Our target is a putative PIN family toxin from a Paraburkholderia toxin-antitoxin system: MTGFQPQPSSAALSVVLDSNVWLDILVFDDPHTRPIRAALESGALRALIDARCLAELTHVLDYPHLAQRGVEKADALASVSRLADLIVQPALPDDARPLPLCRDRDDQKFLELARASGAAWLVSKDRAVLKLAKRMARDFGFRVATPGAFIDETGLAAAQSACA

We start from this 67-residue minibinder: SPEYEREVEELQAHMLRVIDEFYDYRKEKGLAGDPRLGPGFDPVAEQHYEKELAEIHRRLAALAAAQ

The predicted pose of the binder on its target:
């Protein structure tokens, strides 16, 4: 296998991030998620977001305990617009295979986005989402993992060394 | 350029207004998390907001590429 495929790096590793992972990157600058941020900046990851997920994130940024951390909502939104592709989801066909329901109903939209966008990964810290990981991989073709597991499995920390 | 910065600011302000309208629409219609699970789900309305946001995003990307 030759292994060099110019197209894969520009769209190779598509990912959906739940809102808490976005907040770790945008508001908290969490060292644990810095390899993800670096990969988004370099283009090694292609983040995908839709209107519902963007609306939630934008609204959460207005929460007082997040707003007081000094990140301007407009700046955070500009970062998301730069780092992610905004996806318009097609209407589901009548015979579409139903996704399993997540016990945390607020997180169902991330599963639907990952399916509809063809993302390779959904990165989430939510236990209810993570419990569905095996079924998502088996039946719907995308992986679900915590940020740490995602970074380990994709080798993002090693790729980041080029940014010294 | 001052013209580029003004256009970006106007598009970002427009995007925020559309996001706020969409959020308010979903809240007013009793949609919880995934709109497809709520009793007030209307796919035509959802598509309208999605397309409007995608167009604003596309225009922002086009402006950035022209720099």
């Amino acid at each position: 296998m030759t292994g060099f495929q110019p197209q894969p790096s520009s769209a190779a590793l598509s990912v959906v991030l739940d809102s808490n992972v976005w907040l770790d990157i945008l508001v908290f600058d969490d060292p644990h998620t810095r390899p993800i941020r670096a990969a988004l900046e370099s283009g090694a990851l292609r983040a995908l977001i839709d209107a519902r997920c963007l609306a939630e994130l934008t609204h959460v940024l207005d929460y007082p305990h997040l707003a007081q951390r000094g990140v301007e909502k407009a700046d955070a939104l500009a970062s998301v617009s730069r780092l992610a592709d905004l996806i318009v989801q097609p209407a589901l066909p009548d015979d579409a295979r139903p996704l399993p329901l997540c016990r945390d109903r607020d997180d169902q939209k991330f599963l639907e986005l990952a399916r509809a966008s063809g993302a390779a990964w959904l990165v989430s810290k939510d236990r209810a989402v993570l419990k569905l990981a095996k079924r998502m991989a088996r039946d719907f073709g995308f992986r679900v993992a915590t940020p740490g597991a995602f970074i380990d499995e994709t080798g993002l920390a090693a790729a980041q060394s080029a940014c010294a | 350029s001052p013209e580029y910065e003004r256009e970006v600011e106007e598009l970002q302000a427009h995007m925020l207004r559309v996001i706020d309208e969409f959020y308010d629409y979903r809240k007013e219609k009793g949609l919880a998390g995934d709109p497809r699970l709520g009793p007030g789900f209307d796919p035509v309305a959802e598509q309208h907001y999605e397309k409007e946001l995608a167009e604003i995003h596309r225009r922002l990307a086009a402006l950035a590429a022209a720099q």

The site is mostly helical. The binder's first helix lays M15, L16, I19 and F22 across target residues A51, R52, L54, A55, T58 and L77, while its Y23 hydrogen-bonds to target H59. A loop passes the target's Q108 and E112, and the second helix meets its A51, S81, L86 and V88. Every structure and every change in binding here is computed, not measured.

The first candidate makes two swaps in the binder, D34G and A54L, and is predicted to bind more tightly. D34 sits near target E112, acid beside acid; glycine removes that charge, and its backbone hydrogen-bonds to target R52. Leucine rests on target V88, which alanine only grazes. Binder R36 also shifts, trading its E112 salt bridge and Q89 hydrogen bond for packing on R52 and a backbone hydrogen bond with E112. Either swap could be responsible, and both enter the working design, on which we build.

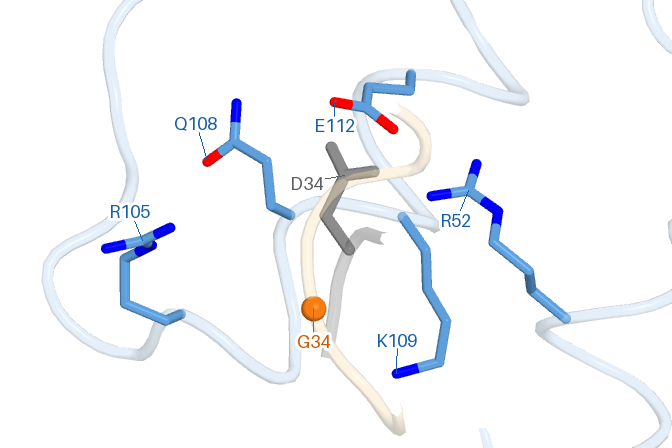
D34G near target R52, Q108 and E112, with the old side chain gray, the new residue orange and the target blue. In every panel, a dashed line is a polar contact in that particular model; the description keeps to bonds found in a majority of the models.

Next come G33N and E50W, which are predicted to impair binding severely. Asparagine touches target D106 but loses glycine's backbone hydrogen bond to K109. Tryptophan gives up the contact with target V88 and hardly reaches A51. Either loss might matter, and we keep neither swap.

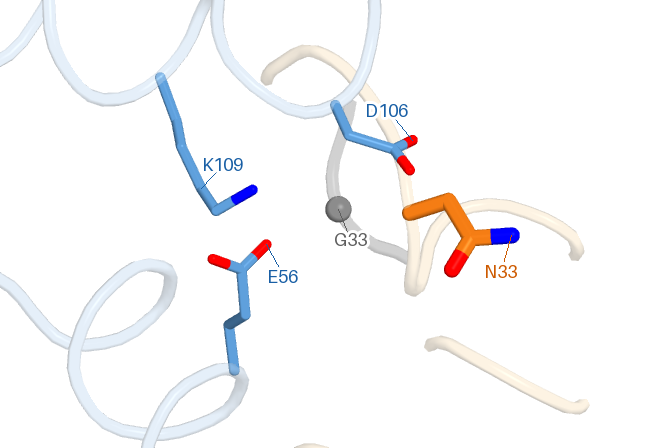
G33N near target D106 and K109.

With L16F and R26K, the binder is predicted to bind far more weakly. In the working design, L16 lies against target K73 and L77, and R26 against target R52. The candidate cannot be placed reliably, so we have no new contacts to interpret, and we drop it.

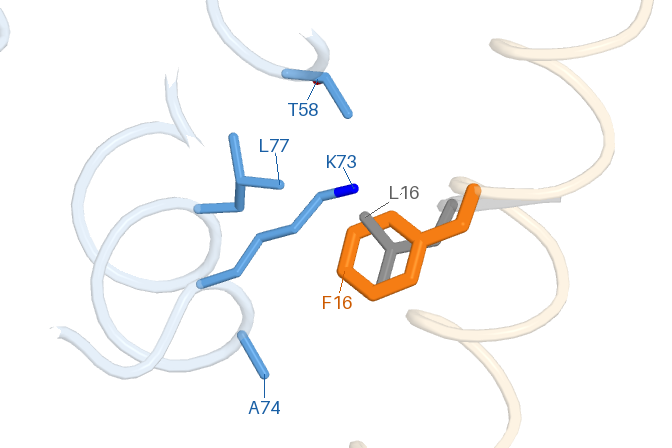
L16F near target K73, A74 and L77.

A32R with L53M leaves predicted binding about the same. Arginine, like alanine, only brushes target D106, and methionine takes over leucine's contact with target A51. Binder F22 picks up target A55, to no evident benefit. The working design stands.

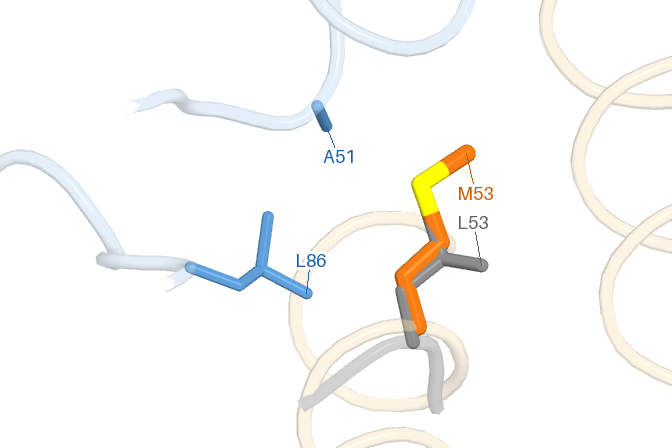
L53M beside target A51 and L86.

Pairing I19M with H57I is predicted to impair binding. Methionine covers the same target residues as isoleucine: L54, A55 and T58. At binder position 57, isoleucine keeps target L86 but loses S81, whose hydroxyl may prefer a polar neighbor. Binder L53 gains some packing, apparently too little to compensate, and we set the pair aside.

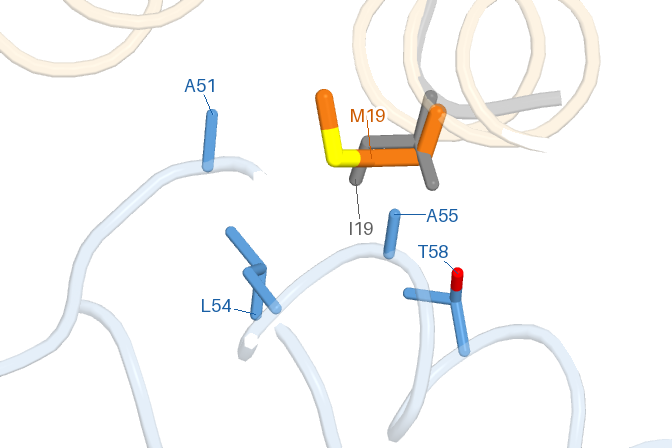
I19M among target L54, A55 and T58.

Now consider E50Y and L53F: this candidate is predicted to bind much more weakly. The original residues meet target V88 and A51, but the new complex is too uncertain to read. Two rings may crowd this patch. Neither stays.

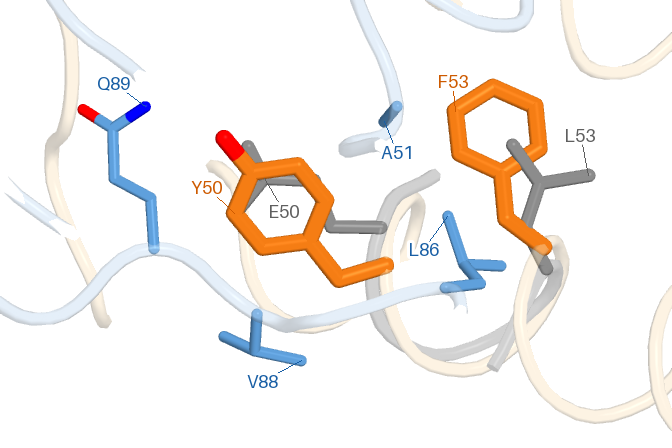
E50Y and L53F near target A51, L86 and V88.

L16F on its own is predicted to impair binding. The ring holds on to target L77 but exchanges K73 for A74, and binder Y23 loses target A55. Perhaps the larger side chain changes how the helix sits. We keep leucine.

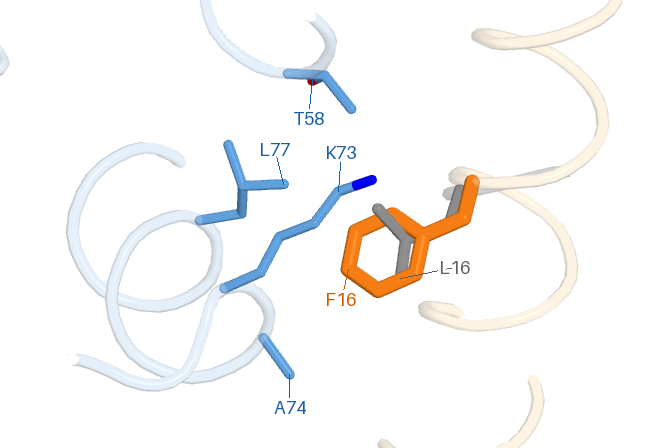
L16F with target K73, A74 and L77.

Another single swap, F22L, is predicted to impair binding sharply. Phenylalanine spans target A51 and R52, whereas leucine reaches only A51, and binder P35 loses target Q108. A flat ring can lie along an arginine side chain, which may be why this position favors an aromatic residue. The ring stays.

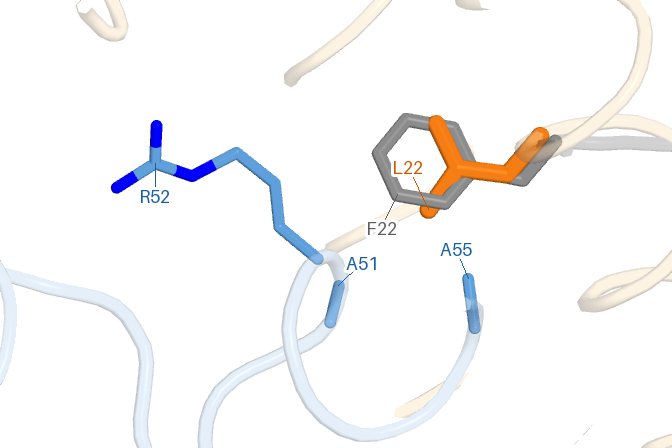
F22L beside target A51, R52 and A55.

The candidate carrying R26N and E50D is predicted to bind far more weakly. Asparagine has no stable contact, where arginine leans on target R52 despite their like charges. Aspartate still touches target V88. The lost packing may outweigh any relief from repulsion, though the shorter acid could contribute too. We discard both.

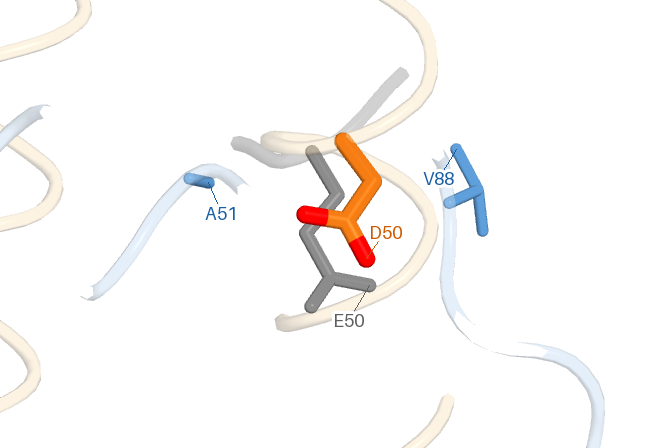
E50D near target A51 and V88.

For I19F with R26I, the prediction is much weaker binding. I19 normally nestles among target L54, A55 and T58, where a ring might not fit, and R26 supplies packing on target R52. With no dependable structure for the candidate, the cause stays open, and we move on without it.

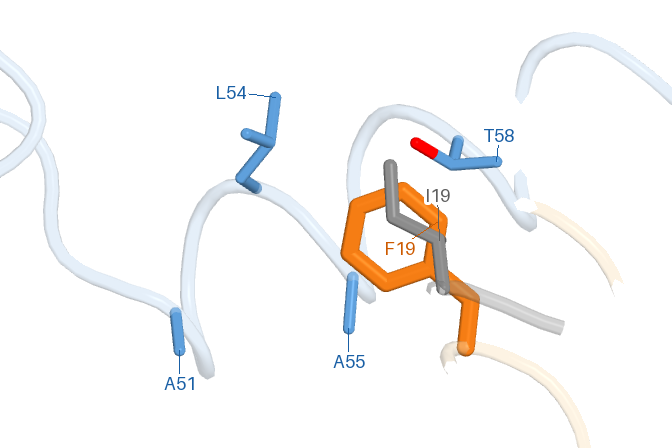
I19F among target L54, A55 and T58.

D20L and L53I together are predicted to impair binding greatly. D20 only skims target T58 and K73, while L53 sits on target A51. Those contacts do not explain so large a loss, and the candidate's placement is uncertain. The working design is unchanged.

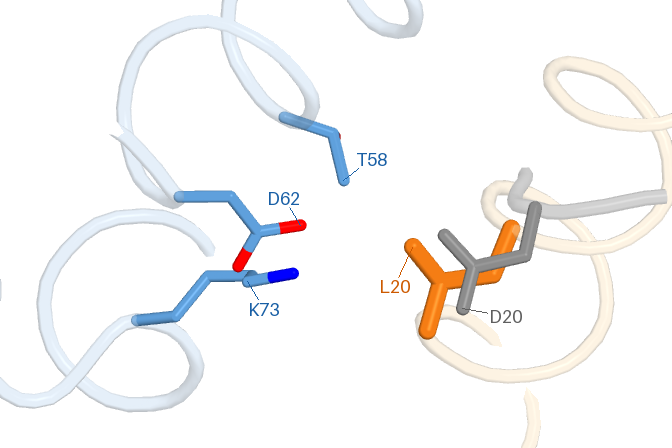
D20L near target T58, D62 and K73.

With E50Q alone, the binder is predicted to bind more weakly. Glutamine retains target V88 and even adds A51, so the contacts offer no explanation. Since the shapes are so similar, the negative charge may be what counts. We keep glutamate.

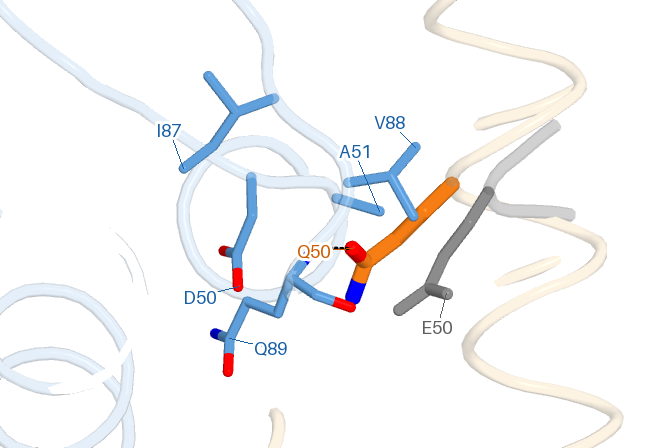
E50Q near target D50, A51 and V88.

Combine R26K with E50F, and predicted binding falls steeply. The original contacts are with target R52 and V88, and no trustworthy arrangement emerges to show what replaces them. We cannot divide the blame, and neither swap goes forward.

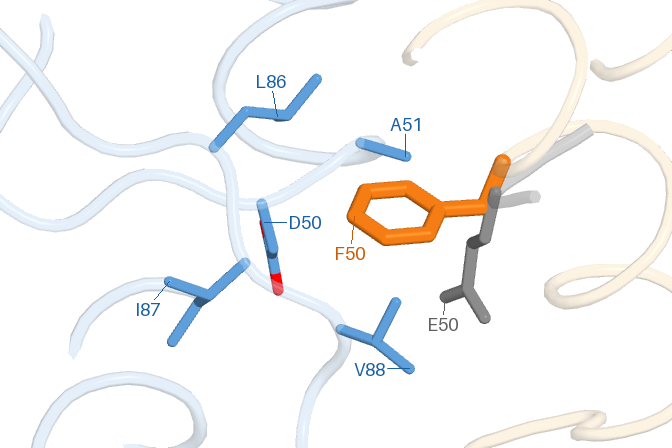
E50F near target A51, L86 and V88.

F22Y is predicted to improve binding. Tyrosine preserves the ring's contacts with target A51 and R52 and extends to A55. On the other helix, binder H57 gains a hydrogen bond to the backbone of target L86. The new hydroxyl shows no hydrogen bond to the target, so a snugger overall fit is the likelier reason. Y22 joins the working design.

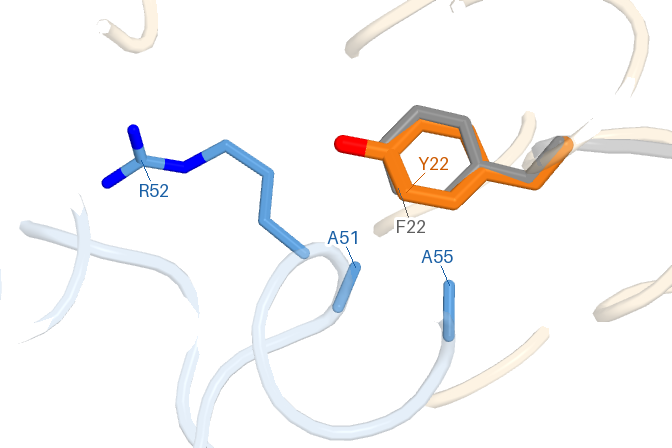
F22Y beside target A51, R52 and A55.

In the loop, P35S is predicted to impair binding. Proline lies against target R105 and Q108; serine keeps Q108 and hydrogen-bonds to E112, but lets go of R105. Binder L16 also loses target K73. Proline's packing and stiffness may be worth more than the new bond, and we retain it.

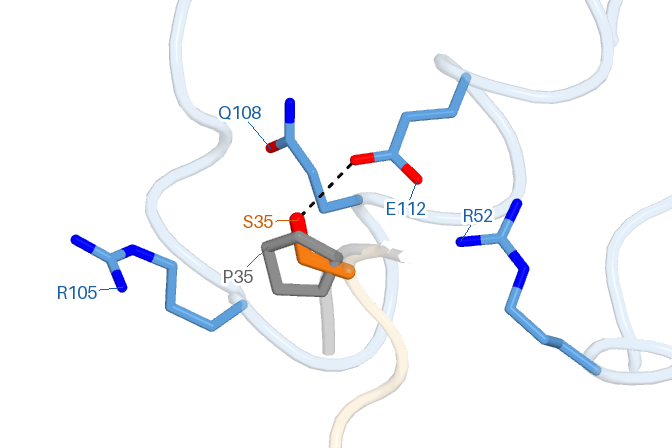
P35S near target R105, Q108 and E112.

Swapping two loop neighbors, P35I and R36M, gives a candidate predicted to bind more weakly. Isoleucine makes only glancing contact with target R52 and R105, in place of proline's firmer packing. Methionine touches target R52 and E112 but lacks arginine's backbone hydrogen bond to E112. The loop seems less well seated, and we leave it as it was.

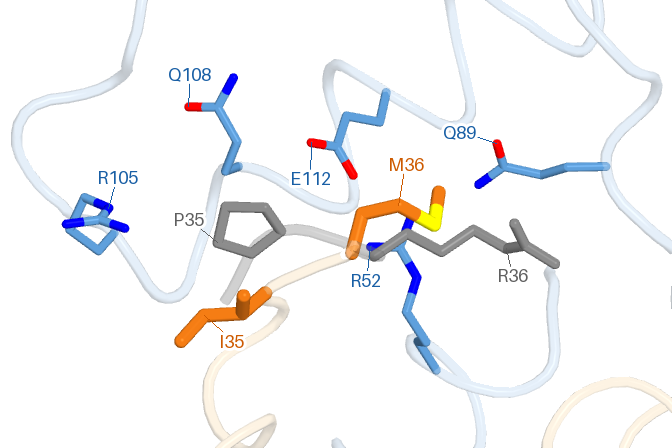
P35I and R36M near target R52, R105 and E112.

Q12A with A64Q is predicted to improve binding. At binder position 12, a glutamine that scarcely meets target A78 becomes an alanine resting on A74. Position 64, previously without a lasting contact, now packs against target A78 and hydrogen-bonds to its backbone. The second helix appears to settle in: its L54 gains target L86, its H57 hydrogen-bonds to target S81, and its L60 packs on that same serine. We cannot credit either swap alone, and the working design takes both.

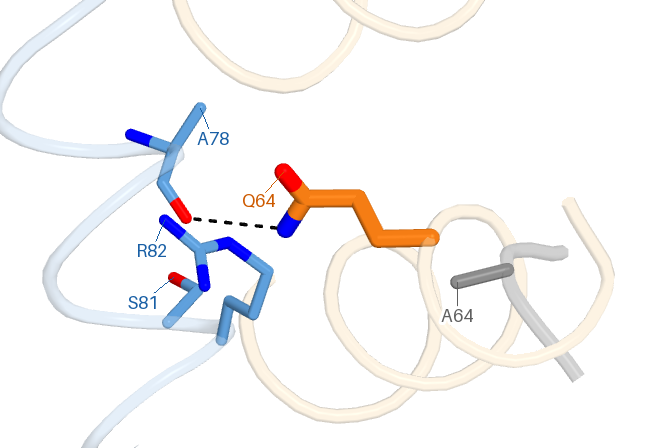
A64Q near target A78, S81 and R82.

On this updated design, L16F is predicted to impair binding. The ring keeps target K73 and L77 and adds T58, but binder I19 loses target L54 and L77, and binder Y22 loses target A55. As before, the extra bulk seems to cost other residues their contacts. Leucine remains.

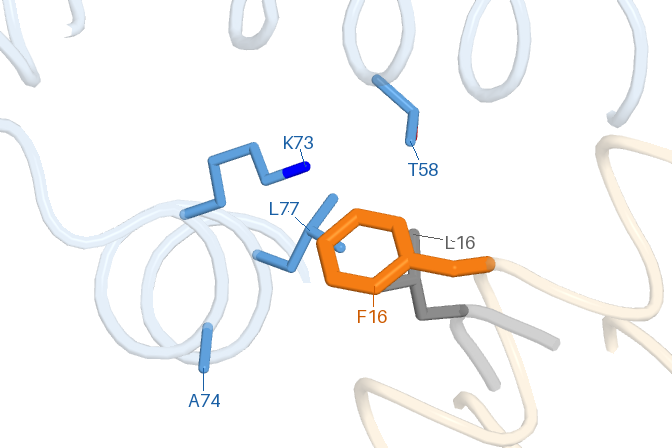
L16F with target T58, K73 and L77.

When L16F comes with R36V, the binder is predicted to bind far more weakly. The ring adds target T58 and D62, while binder I19 again loses target L54 and L77. Valine forfeits arginine's contacts with target R52 and E112 and merely brushes R105. The drop is larger than for L16F alone, which suggests that R36V adds its own cost. We take neither.

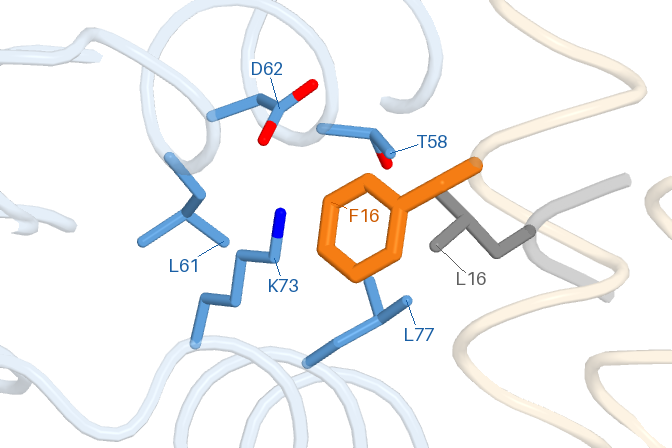
L16F with target T58, D62, K73 and L77.

So the best design carries Q12A, F22Y, D34G, A54L and A64Q. It has a confidently modelled interface and is predicted to bind far more tightly than the start: SPEYEREVEELAAHMLRVIDEYYDYRKEKGLAGGPRLGPGFDPVAEQHYEKELLEIHRRLAALQAAQ

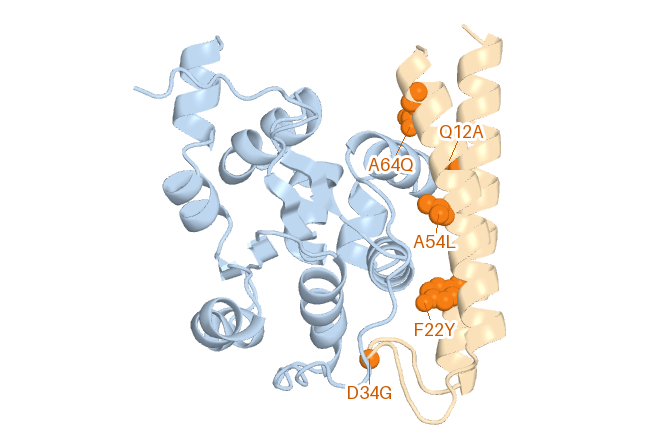
The final complex, with the target pale blue, the binder pale orange and the side chains that differ from the start as orange spheres.

What does this target want from a binder? On the first helix, the predictions favor aliphatic L16 and I19 against the target surface around L54 and L77, and an aromatic ring at 22, tyrosine over phenylalanine, across target A51, R52 and A55. Binder Y23 and R26 complete that face at target H59 and R52. In the loop, they favor glycine at 34, proline at 35 and arginine at 36, which engage target R52, R105 and E112 through packing and backbone hydrogen bonds.

On the second helix, they favor glutamate at 50, leucines at 53 and 54 for target A51, L86 and V88, and polar H57 and Q64 to bond with target S81 and nearby backbone. Remember that binder G34 and L54 are supported only as a pair, as are A12 and Q64.

The predictions argue against phenylalanine at 16, leucine at 22, serine at 35 and glutamine at 50. Less directly, because those swaps come in pairs, they also discourage rings at 19, 50 or 53 and the loss of the binder's R26 or R36.